# An antibody Fv against a Bacteroidota transcriptional regulator

The binder covered a patch of helices, strands and loops on a transcriptional regulator from Bacteroidota, where lysines and glutamates lay among exposed hydrophobic side chains. All structures and effects described here came from models, and none was checked by experiment.

Target: MEKDTTIAEEVLCKSRILAIKDTSDILCGKWKIFILGTLLVTGKMRFMELLHTIDGIGKKMLSKELHDLELNGLIHRTEIKTKPITVEYQLSKQGKTLSKLIEEMITWGSQYRKDLLNLHEKKMNTEI

Starting design: VH: EVQLVESGGGLVQPGGSLRLSCAASGFTVNDYEIHWVRQAPGKGLEWVASIDPKIDEEYYADSVKGRFTISADTSKNTAYLQMNSLRAEDTAVYYCARDESGRGLPYWGQGTLVTVSS VL: DIQMTQSPSSLSASVGDRVTITCRASQSILTNVAWYQQKPGKAPKLLIYSDSTLQSGVPSRFSGSRSGTDFTLTISSLQPEDFATYYCQQHYLDYITFGQGTKVEIK

Structure prediction before any mutation:
Amino acid sequence: MEKDTTIAEEVLCKSRILAIKDTSDILCGKWKIFILGTLLVTGKMRFMELLHTIDGIGKKMLSKELHDLELNGLIHRTEIKTKPITVEYQLSKQGKTLSKLIEEMITWGSQYRKDLLNLHEKKMNTEI
Amino acid sequence: EVQLVESGGGLVQPGGSLRLSCAASGFTVNDYEIHWVRQAPGKGLEWVASIDPKIDEEYYADSVKGRFTISADTSKNTAYLQMNSLRAEDTAVYYCARDESGRGLPYWGQGTLVTVSS
Amino acid sequence: DIQMTQSPSSLSASVGDRVTITCRASQSILTNVAWYQQKPGKAPKLLIYSDSTLQSGVPSRFSGSRSGTDFTLTISSLQPEDFATYYCQQHYLDYITFGQGTKVEIK
């Protein structure tokens, strides 16, 4: 009786931590969240637009990251019948559900950067 | 070269239905998001609905959700707005417009008037 | 819902004046703002997209800027053809919201 209750509690705890791992496995890496955030802010983008907007990413890496994001159902790759044919990338419906997560990352990162700059400025003033 | 022409407006009683058409030329409607935007007499612009035909997704303003249906027919290069259960507050000029990859609406039709009155 | 509050609702100005129109979002938004001009009996005309980028064929006296939740359209030297109603527009996820409009009239 006690053992059954403890096992259920352990399964629930492991289930929540596994959800964090699943999120990390889908989104981890240097570029995936940056690509998703760029598409969230700007809308539909072509490969060369993404390449030029995301500072420091190479063509091979961008192609790989876009492929991974498409396989995980977070973006759509579509062809537009222009002359010549245009390929565009955009968030899928599932990818758009990440909007609040990305917003929280921006909020936290912006505040962290401010806090870091304040510590640096305080250190410079103290050393005088 | 890019043109949009709305049609199908007219006078209708409350509770009635109309279908608006947005005939496109100079581009393939399947390749772009199309929006419907309305303007009541003497009032501002109100977004109504949009469709992304390439990924088969439609979006609606809360004021029309459940009553209006946006669609596209690639073979006719035309978008449609089916308006059901019309109300007096739906009275407006209805514009269709082409989205430029989420950056804005550079191409508009001249509009079609819908009047909902007893 | 995200609301875009435009101010002023109307203004009077003379040819040559600097005109500023402000649009405020009800909450911080990541997405960009566009600006439109509309003359009576005509469809809106896109002026500015992505906060500050001029649409092709739009005179350089028009400019746009962003500061926090405030978005500003500026006409540096008003011309006779600029008397019209102006709208801001934002695109959040899949939804579009317009401001209420600002009517610019001859003083």
């Amino acid at each position: 009786m006690e053992k059954d209750t403890t096992i259920a509690e352990e399964v629930l705890c492991k289930s929540r931590i596994l959800a964090i791992k699943d999120t990390s496995d889908i989104l981890c890496g240097k570029w995936k969240i940056f690509i998703l955030g760029t598409l969230l802010v700007t809308g539909k983008m072509r490969f060369m637009e993404l390449l030029h907007t995301i500072d420091g990413i190479g063509k091979k890496m961008l192609s790989k990251e876009l492929h991974d994001l498409e396989l995980n159902g977070l973006i759509h790759r579509t062809e537009i019948k222009t002359k010549p044919i245009t390929v565009e990338y955009q968030l899928s419906k599932q990818g758009k559900t990440l909007s609040k997560l990305i917003e929280e990352m921006i909020t936290w990162g912006s505040q962290y950067r401010k806090d870091l700059l304040n510590l640096h400025e305080k250190k410079m003033n103290t050393e005088i | 070269e890019v043109q949009l022409v709305e049609s199908g407006g007219g006078l209708v009683q409350p509770g009635g239905s109309l279908r608006l058409s947005c005939a496109a030329s100079g581009f393939t409607v399947n390749d772009y998001e199309i929006h419907w935007v309305r303007q009541a007499p003497g009032k501002g612009l109100e977004w109504v609905a949009s469709i992304d035909p390439k990924i088969d997704e439609e979006y609606y303003a809360d004021s029309v959700k459940g009553r209006f249906t946006i669609s596209a027919d690639t073979s006719k290069n035309t978008a449609y707005l089916q308006m059901n259960s019309l109300r007096a507050e739906d009275t407006a000029v209805y514009y269709c417009a082409r989205d430029e990859s989420g950056r804005g609406l550079p191409y508009w039709g001249q509009g079609t008037l819908v009047t909902v009155s007893s | 819902d995200i609301q875009m509050t435009q101010s002023p609702s109307s203004l009077s100005a003379s040819v040559g004046d600097r005109v500023t129109i402000t649009c405020r979002a009800s909450q911080s938004i990541l997405t960009n703002v566009a600006w439109y001009q509309q003359k009576p009996g005509k469809a809106p005309k896109l002026l500015i997209y992505s906060d500050s980028t001029l649409q092709s064929g739009v005179p350089s006296r028009f400019s746009g800027s962003r500061s926090g939740t405030d978005f500003t359209l500026t006409i540096s030297s008003l011309q006779p053809e600029d008397f019209a109603t102006y709208y801001c527009q934002q695109h959040y996820l899949d939804y579009i919201t317009f401001g209420q409009g600002t009517k610019v009239e001859i003083k």

Numbering is sequential along each chain. Binder residues are marked VH or VL, and unmarked residues belong to the target. Initially, VH faced K44 and the strands around H76, I80 and Q90, VL faced helical L40, V41 and E103, and both reached K96. Each design was built on and compared with the reference, the best design up to that point.

## VH E57A + Y59K

VH E57A + Y59K gave a poorer predicted binder. In CDR-H2, VH E57 had rested against K93 and formed a salt bridge with K96, while VH Y59 hydrogen-bonded to K96. Alanine reached neither, and the new lysine put a positive charge near K96, probably replacing attraction with repulsion.

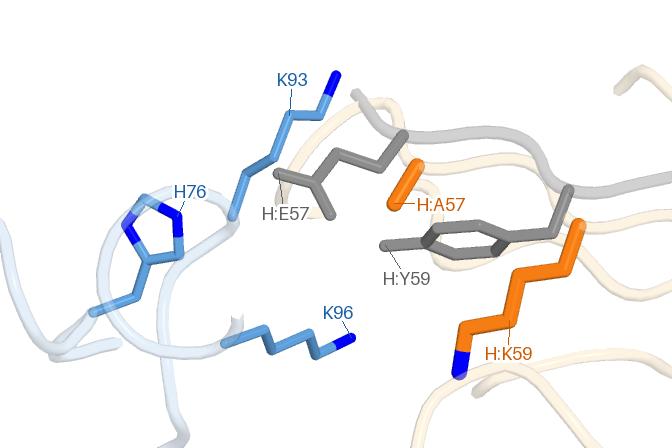
VH E57A + Y59K near H76, K93 and K96, with old side chains gray, new ones orange and target residues blue. Dashes in these pictures mark polar contacts in a single prediction; the discussion ignores those that don't recur across predictions.

## VH E33D + S101T

With VH E33D + S101T, the Fv was predicted to bind more weakly. The shorter acid in CDR-H1 kept the K44 salt bridge but no longer lay along that side chain. In CDR-H3, threonine still touched K44 but lost serine's hydrogen bonds to E88 and the K44 backbone. VH R103 lost its bond to that backbone too, suggesting a disturbed loop.

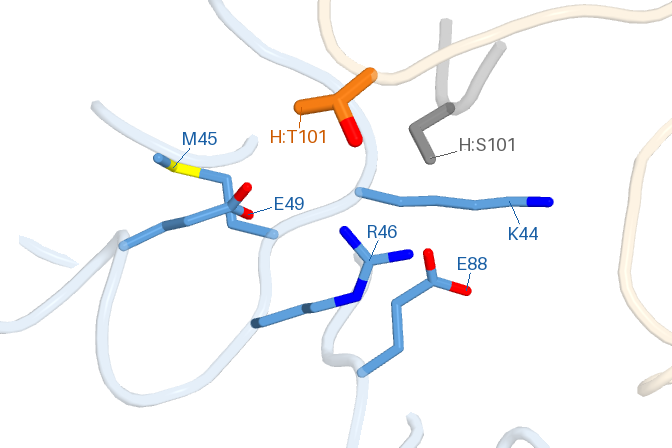
VH S101T with K44, R46 and E88.

## VH Y32L + Y59F + S101N + VL Y92F

VH Y32L + Y59F + S101N + VL Y92F made a far poorer predicted binder. No reliable pose emerged, so the new contacts were unknown. VH Y32 had only grazed T82, but the other substitutions removed hydroxyls that had bonded to K96, E88 and E103, a plausible combined cost.

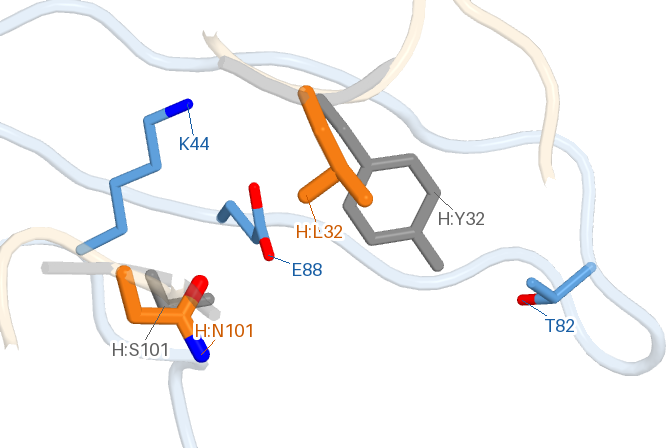
VH S101N + Y32L with K44, T82 and E88.

## VH E57G + VL N32F

The design carrying VH E57G + VL N32F was predicted to bind much more weakly. Its placement was uncertain. Glycine could not supply the K96 salt bridge, and phenylalanine may have crowded the spot where the CDR-L1 asparagine had brushed V41.

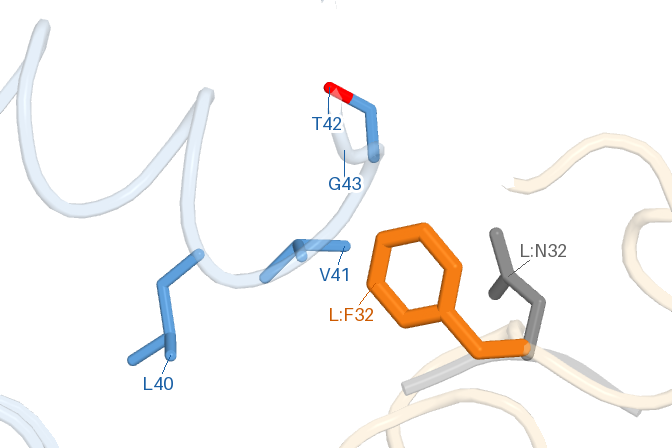
VL N32F, overlaid on the earlier pose, beside V41 and T42.

## VH G104K + VL H91Q

VH G104K + VL H91Q produced a better predicted binder and became the reference. Neither position, in CDR-H3 and CDR-L3 respectively, held a lasting target contact before or after, so the effect appeared indirect. CDR-H3 traded its hydrogen bonds to E88 and the K44 backbone for others: VH G102 paired with the T42 backbone, and VH R103 bonded to the backbones of L40 and V41.

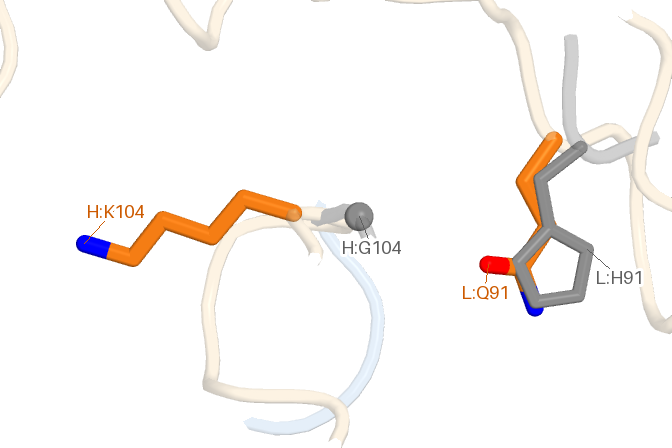
VH G104K + VL H91Q, with no target residue near enough to show.

## VH D31I + G102Q + R103Q + VL L93W

After VH D31I + G102Q + R103Q + VL L93W, predicted binding was much weaker. VH I31 kept the I80 contact but lost aspartate's bond to the K81 backbone, and VH Q103 lost arginine's bonds to L40, V41 and T42. VH Q102 reached K44, M45 and E49, while VL W93 touched L40 and S99 instead of K96. The new contacts apparently failed to offset the lost hydrogen bonds.

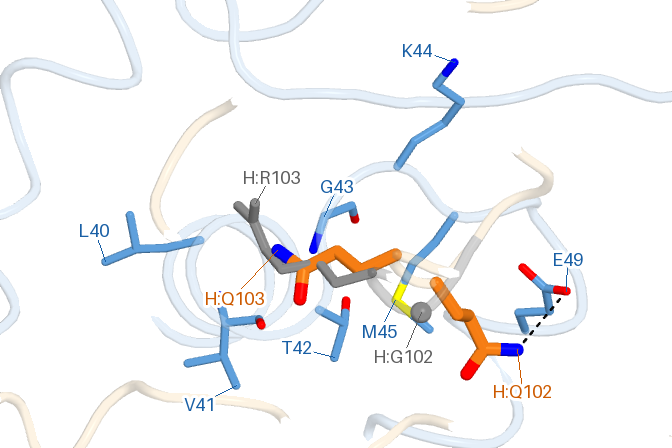
VH R103Q + G102Q along L40 to M45 and E49.

## VH D31N + D52S + VL N32P + Y92H

A far poorer predicted binder resulted from VH D31N + D52S + VL N32P + Y92H. VH N31 lost the K81 backbone bond, and VH S52 lost both the K44 salt bridge and the Q90 hydrogen bond. Proline still touched V41, but histidine only skimmed E103, to which tyrosine had bonded. The Fv shifted and VH E33 also released K44, perhaps because several polar anchors went together.

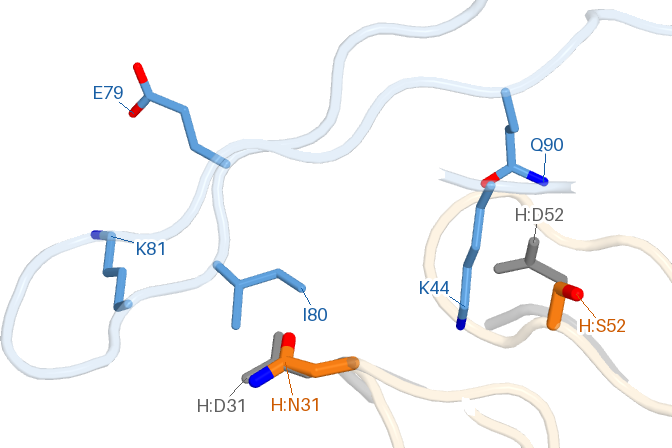
VH D31N + D52S with K44, I80, K81 and Q90.

## VH E33R + G102L + VL N32S + D94Y

VH E33R + G102L + VL N32S + D94Y was predicted to bind far more weakly. Arginine bonded to Q90, but gave up the K44 salt bridge and brought positive charge near K96. That lysine also lost its CDR-L3 partner, VL D94. VH L102 reached M45 and E49, and VL S32 loosened the V41 contact. Removing acids opposite two lysines was the likeliest problem.

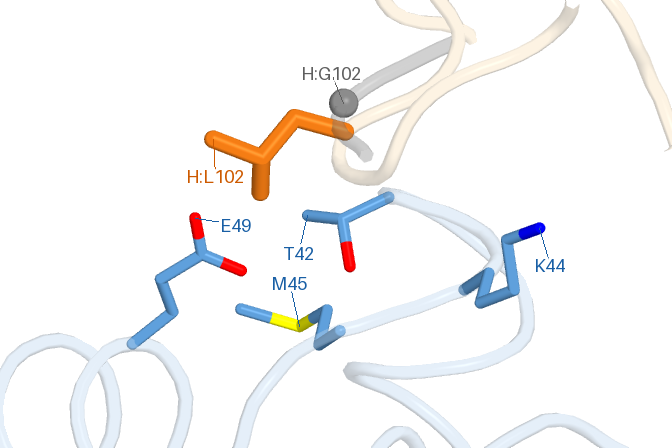
VH G102L with T42, K44, M45 and E49.

## VH Y32F + D52N + P53L + VL N32M

With VH Y32F + D52N + P53L + VL N32M, the Fv was predicted to bind more tightly, and all four were carried forward. VH N52 kept the Q90 bond that serine had lost, and although its K44 salt bridge went, VH D99 formed one. Flexible VL M32 extended the V41 contact to T42, possibly improving the fit. VH F32 stayed against I80, and VH L53, like the proline, did not engage the target.

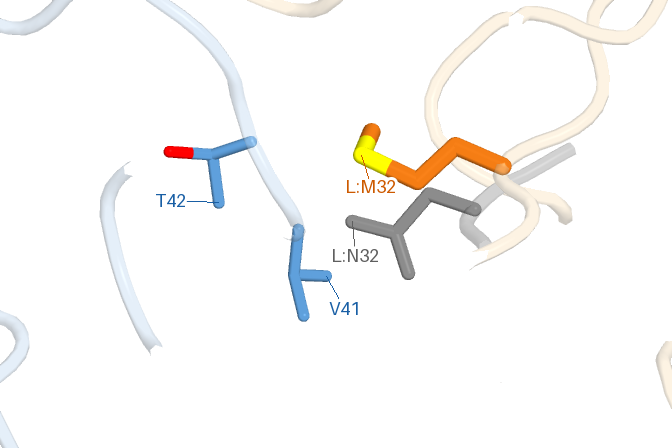
VL N32M beside V41 and T42.

## VH R103S + VL L30R

VH R103S + VL L30R yielded a much poorer predicted binder. Serine kept none of arginine's contacts from L40 to G43. In CDR-L1, VL L30 had sat against L40 and E103, whereas its replacement only grazed V41, T42 and T53 in a shifted pose. A charged side chain probably suited this partly hydrophobic spot badly.

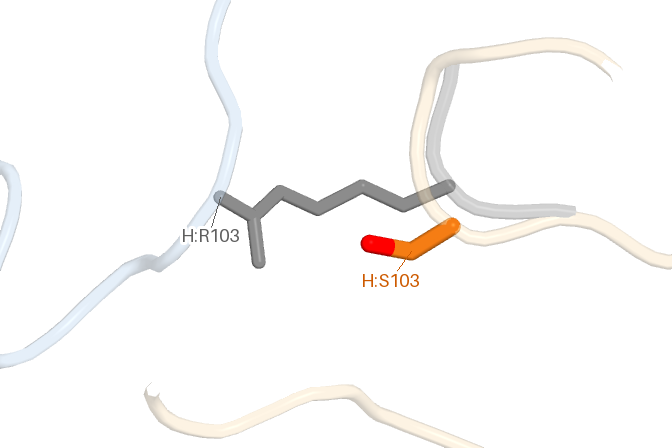
VH R103S, with the old binder overlaid on the new pose and no target residue near enough to show.

## VH F32Y + E57T

Predicted binding was far weaker with VH F32Y + E57T. Either ring at VH 32 touched I80, but threonine lost the K93 contact and the K96 salt bridge. VH E33 also lost its bridge to K44. As with alanine and glycine, a short, neutral residue at VH 57 was the likely liability.

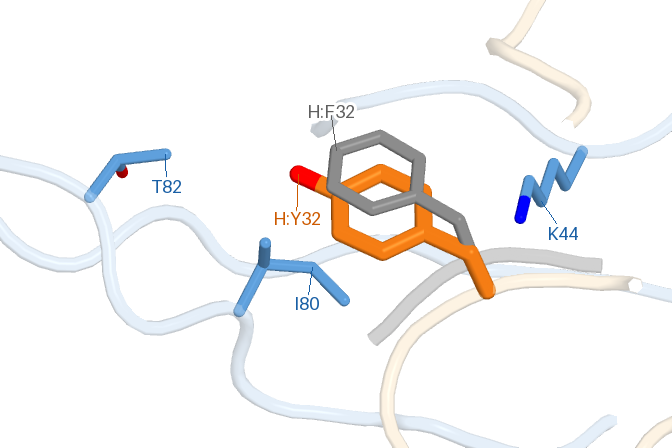
VH F32Y with K44, I80 and T82.

## VH R103L + VL I29Y + Y92S + L93E

VH R103L + VL I29Y + Y92S + L93E was a far poorer predicted binder. It could not be placed reliably, leaving the cause unresolved. Leucine had no side-chain donors to replace arginine's bonds to L40 and V41. The VL substitutions altered the size or polarity of residues that had met I106, E103 and K96.

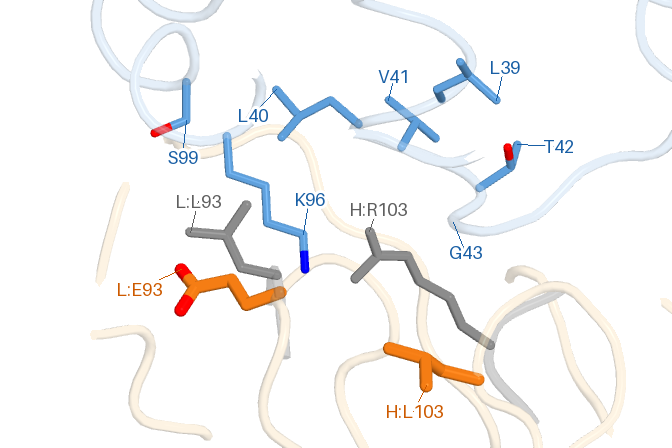
VH R103L + VL L93E with L40, V41, T42 and K96.

## VH D31E + Y59R + VL S28A + L30M

The Fv with VH D31E + Y59R + VL S28A + L30M was predicted to bind much more weakly. VH E31 gained a K81 salt bridge but lost the I80 contact and the K81 backbone bond. VL M30 met T38 and T53 instead of L40 and E103, and VH R59 and VL A28 lost faint contacts. The Q90 bond also disappeared, so one new ion pair seemingly could not repay the scattered losses.

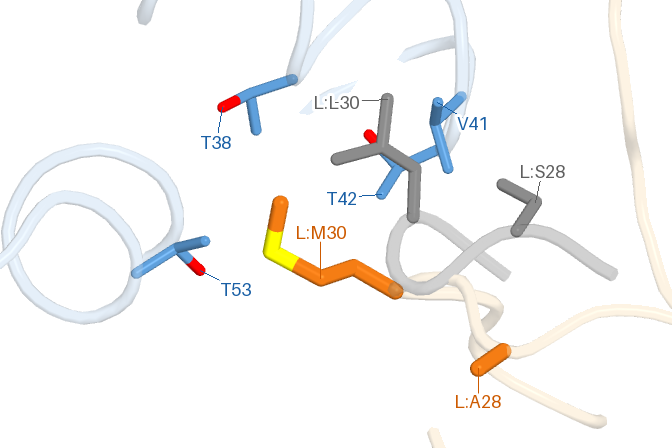
VL L30M + S28A near T38, V41, T42 and T53, with the old binder overlaid on the new pose.

## VH F32Y + E33T + R103G + VL Q91M

VH F32Y + E33T + R103G + VL Q91M gave a better predicted binder and became the reference. VH Y32 stayed against I80, VH T33 replaced the K44 salt bridge with a hydrogen bond, and VL M91 gained contact with T42. VH G103 gave up arginine's contacts but bonded backbone to backbone with T42. Nearby, VH E100 and S101 engaged R46. Glycine may have let CDR-H3 settle in a way that glutamine, serine and leucine had not, though no design tested it alone.

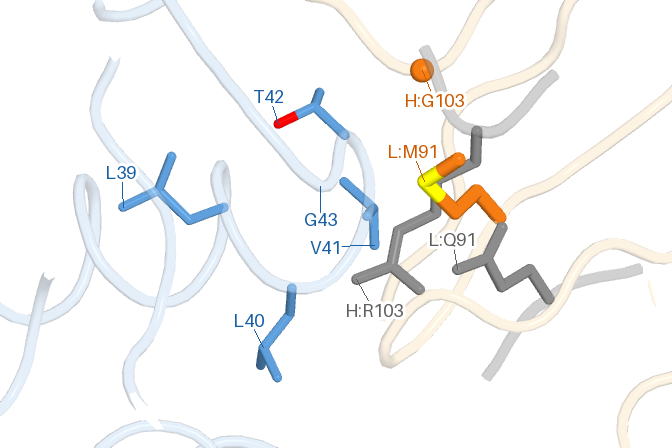
VH R103G + VL Q91M beside L40, V41, T42 and G43.

## The resulting design

This last reference was the best overall, a far better predicted binder than the start, with a confidently modelled interface. It carried VH E33T + D52N + P53L + R103G + G104K + VL N32M + H91M.

Final design: VH: EVQLVESGGGLVQPGGSLRLSCAASGFTVNDYTIHWVRQAPGKGLEWVASINLKIDEEYYADSVKGRFTISADTSKNTAYLQMNSLRAEDTAVYYCARDESGGKLPYWGQGTLVTVSS VL: DIQMTQSPSSLSASVGDRVTITCRASQSILTMVAWYQQKPGKAPKLLIYSDSTLQSGVPSRFSGSRSGTDFTLTISSLQPEDFATYYCQQMYLDYITFGQGTKVEIK

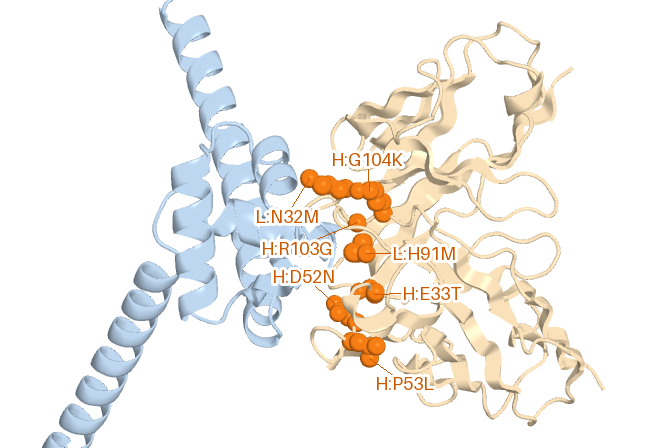
The final complex, with the target pale blue, the binder pale orange and side chains differing from the start as orange spheres.

## What the predictions favored

Substitutions always came in groups, so single-position preferences remained inferences. The predictions favored acids opposite the target's basic residues: VH E57 and VL D94 at K96, VH D99 at K44, and VH E100 at R46. Neutral hydrogen bonders sufficed at VH 33 and VH 52, facing K44 and Q90, with VH D99 supplying the charge. In CDR-H3, glycines at VH 102 and 103 paired with the backbone of K44 and T42, alongside a small VH S101, while VH K104 ultimately bridged to E49.

The helical face suited nonpolar VL I29, L30, M32, M91 and L93 around L40, V41, T42 and I106, with VL Y92 bonding to E103. At the strand edge, VH D31 and an aromatic VH 32 held I80. The changes to avoid were positive charge near K96, a short neutral residue at VH 57, bulk at VH 102, and replacement of VH D31, VL L30 or VL Y92.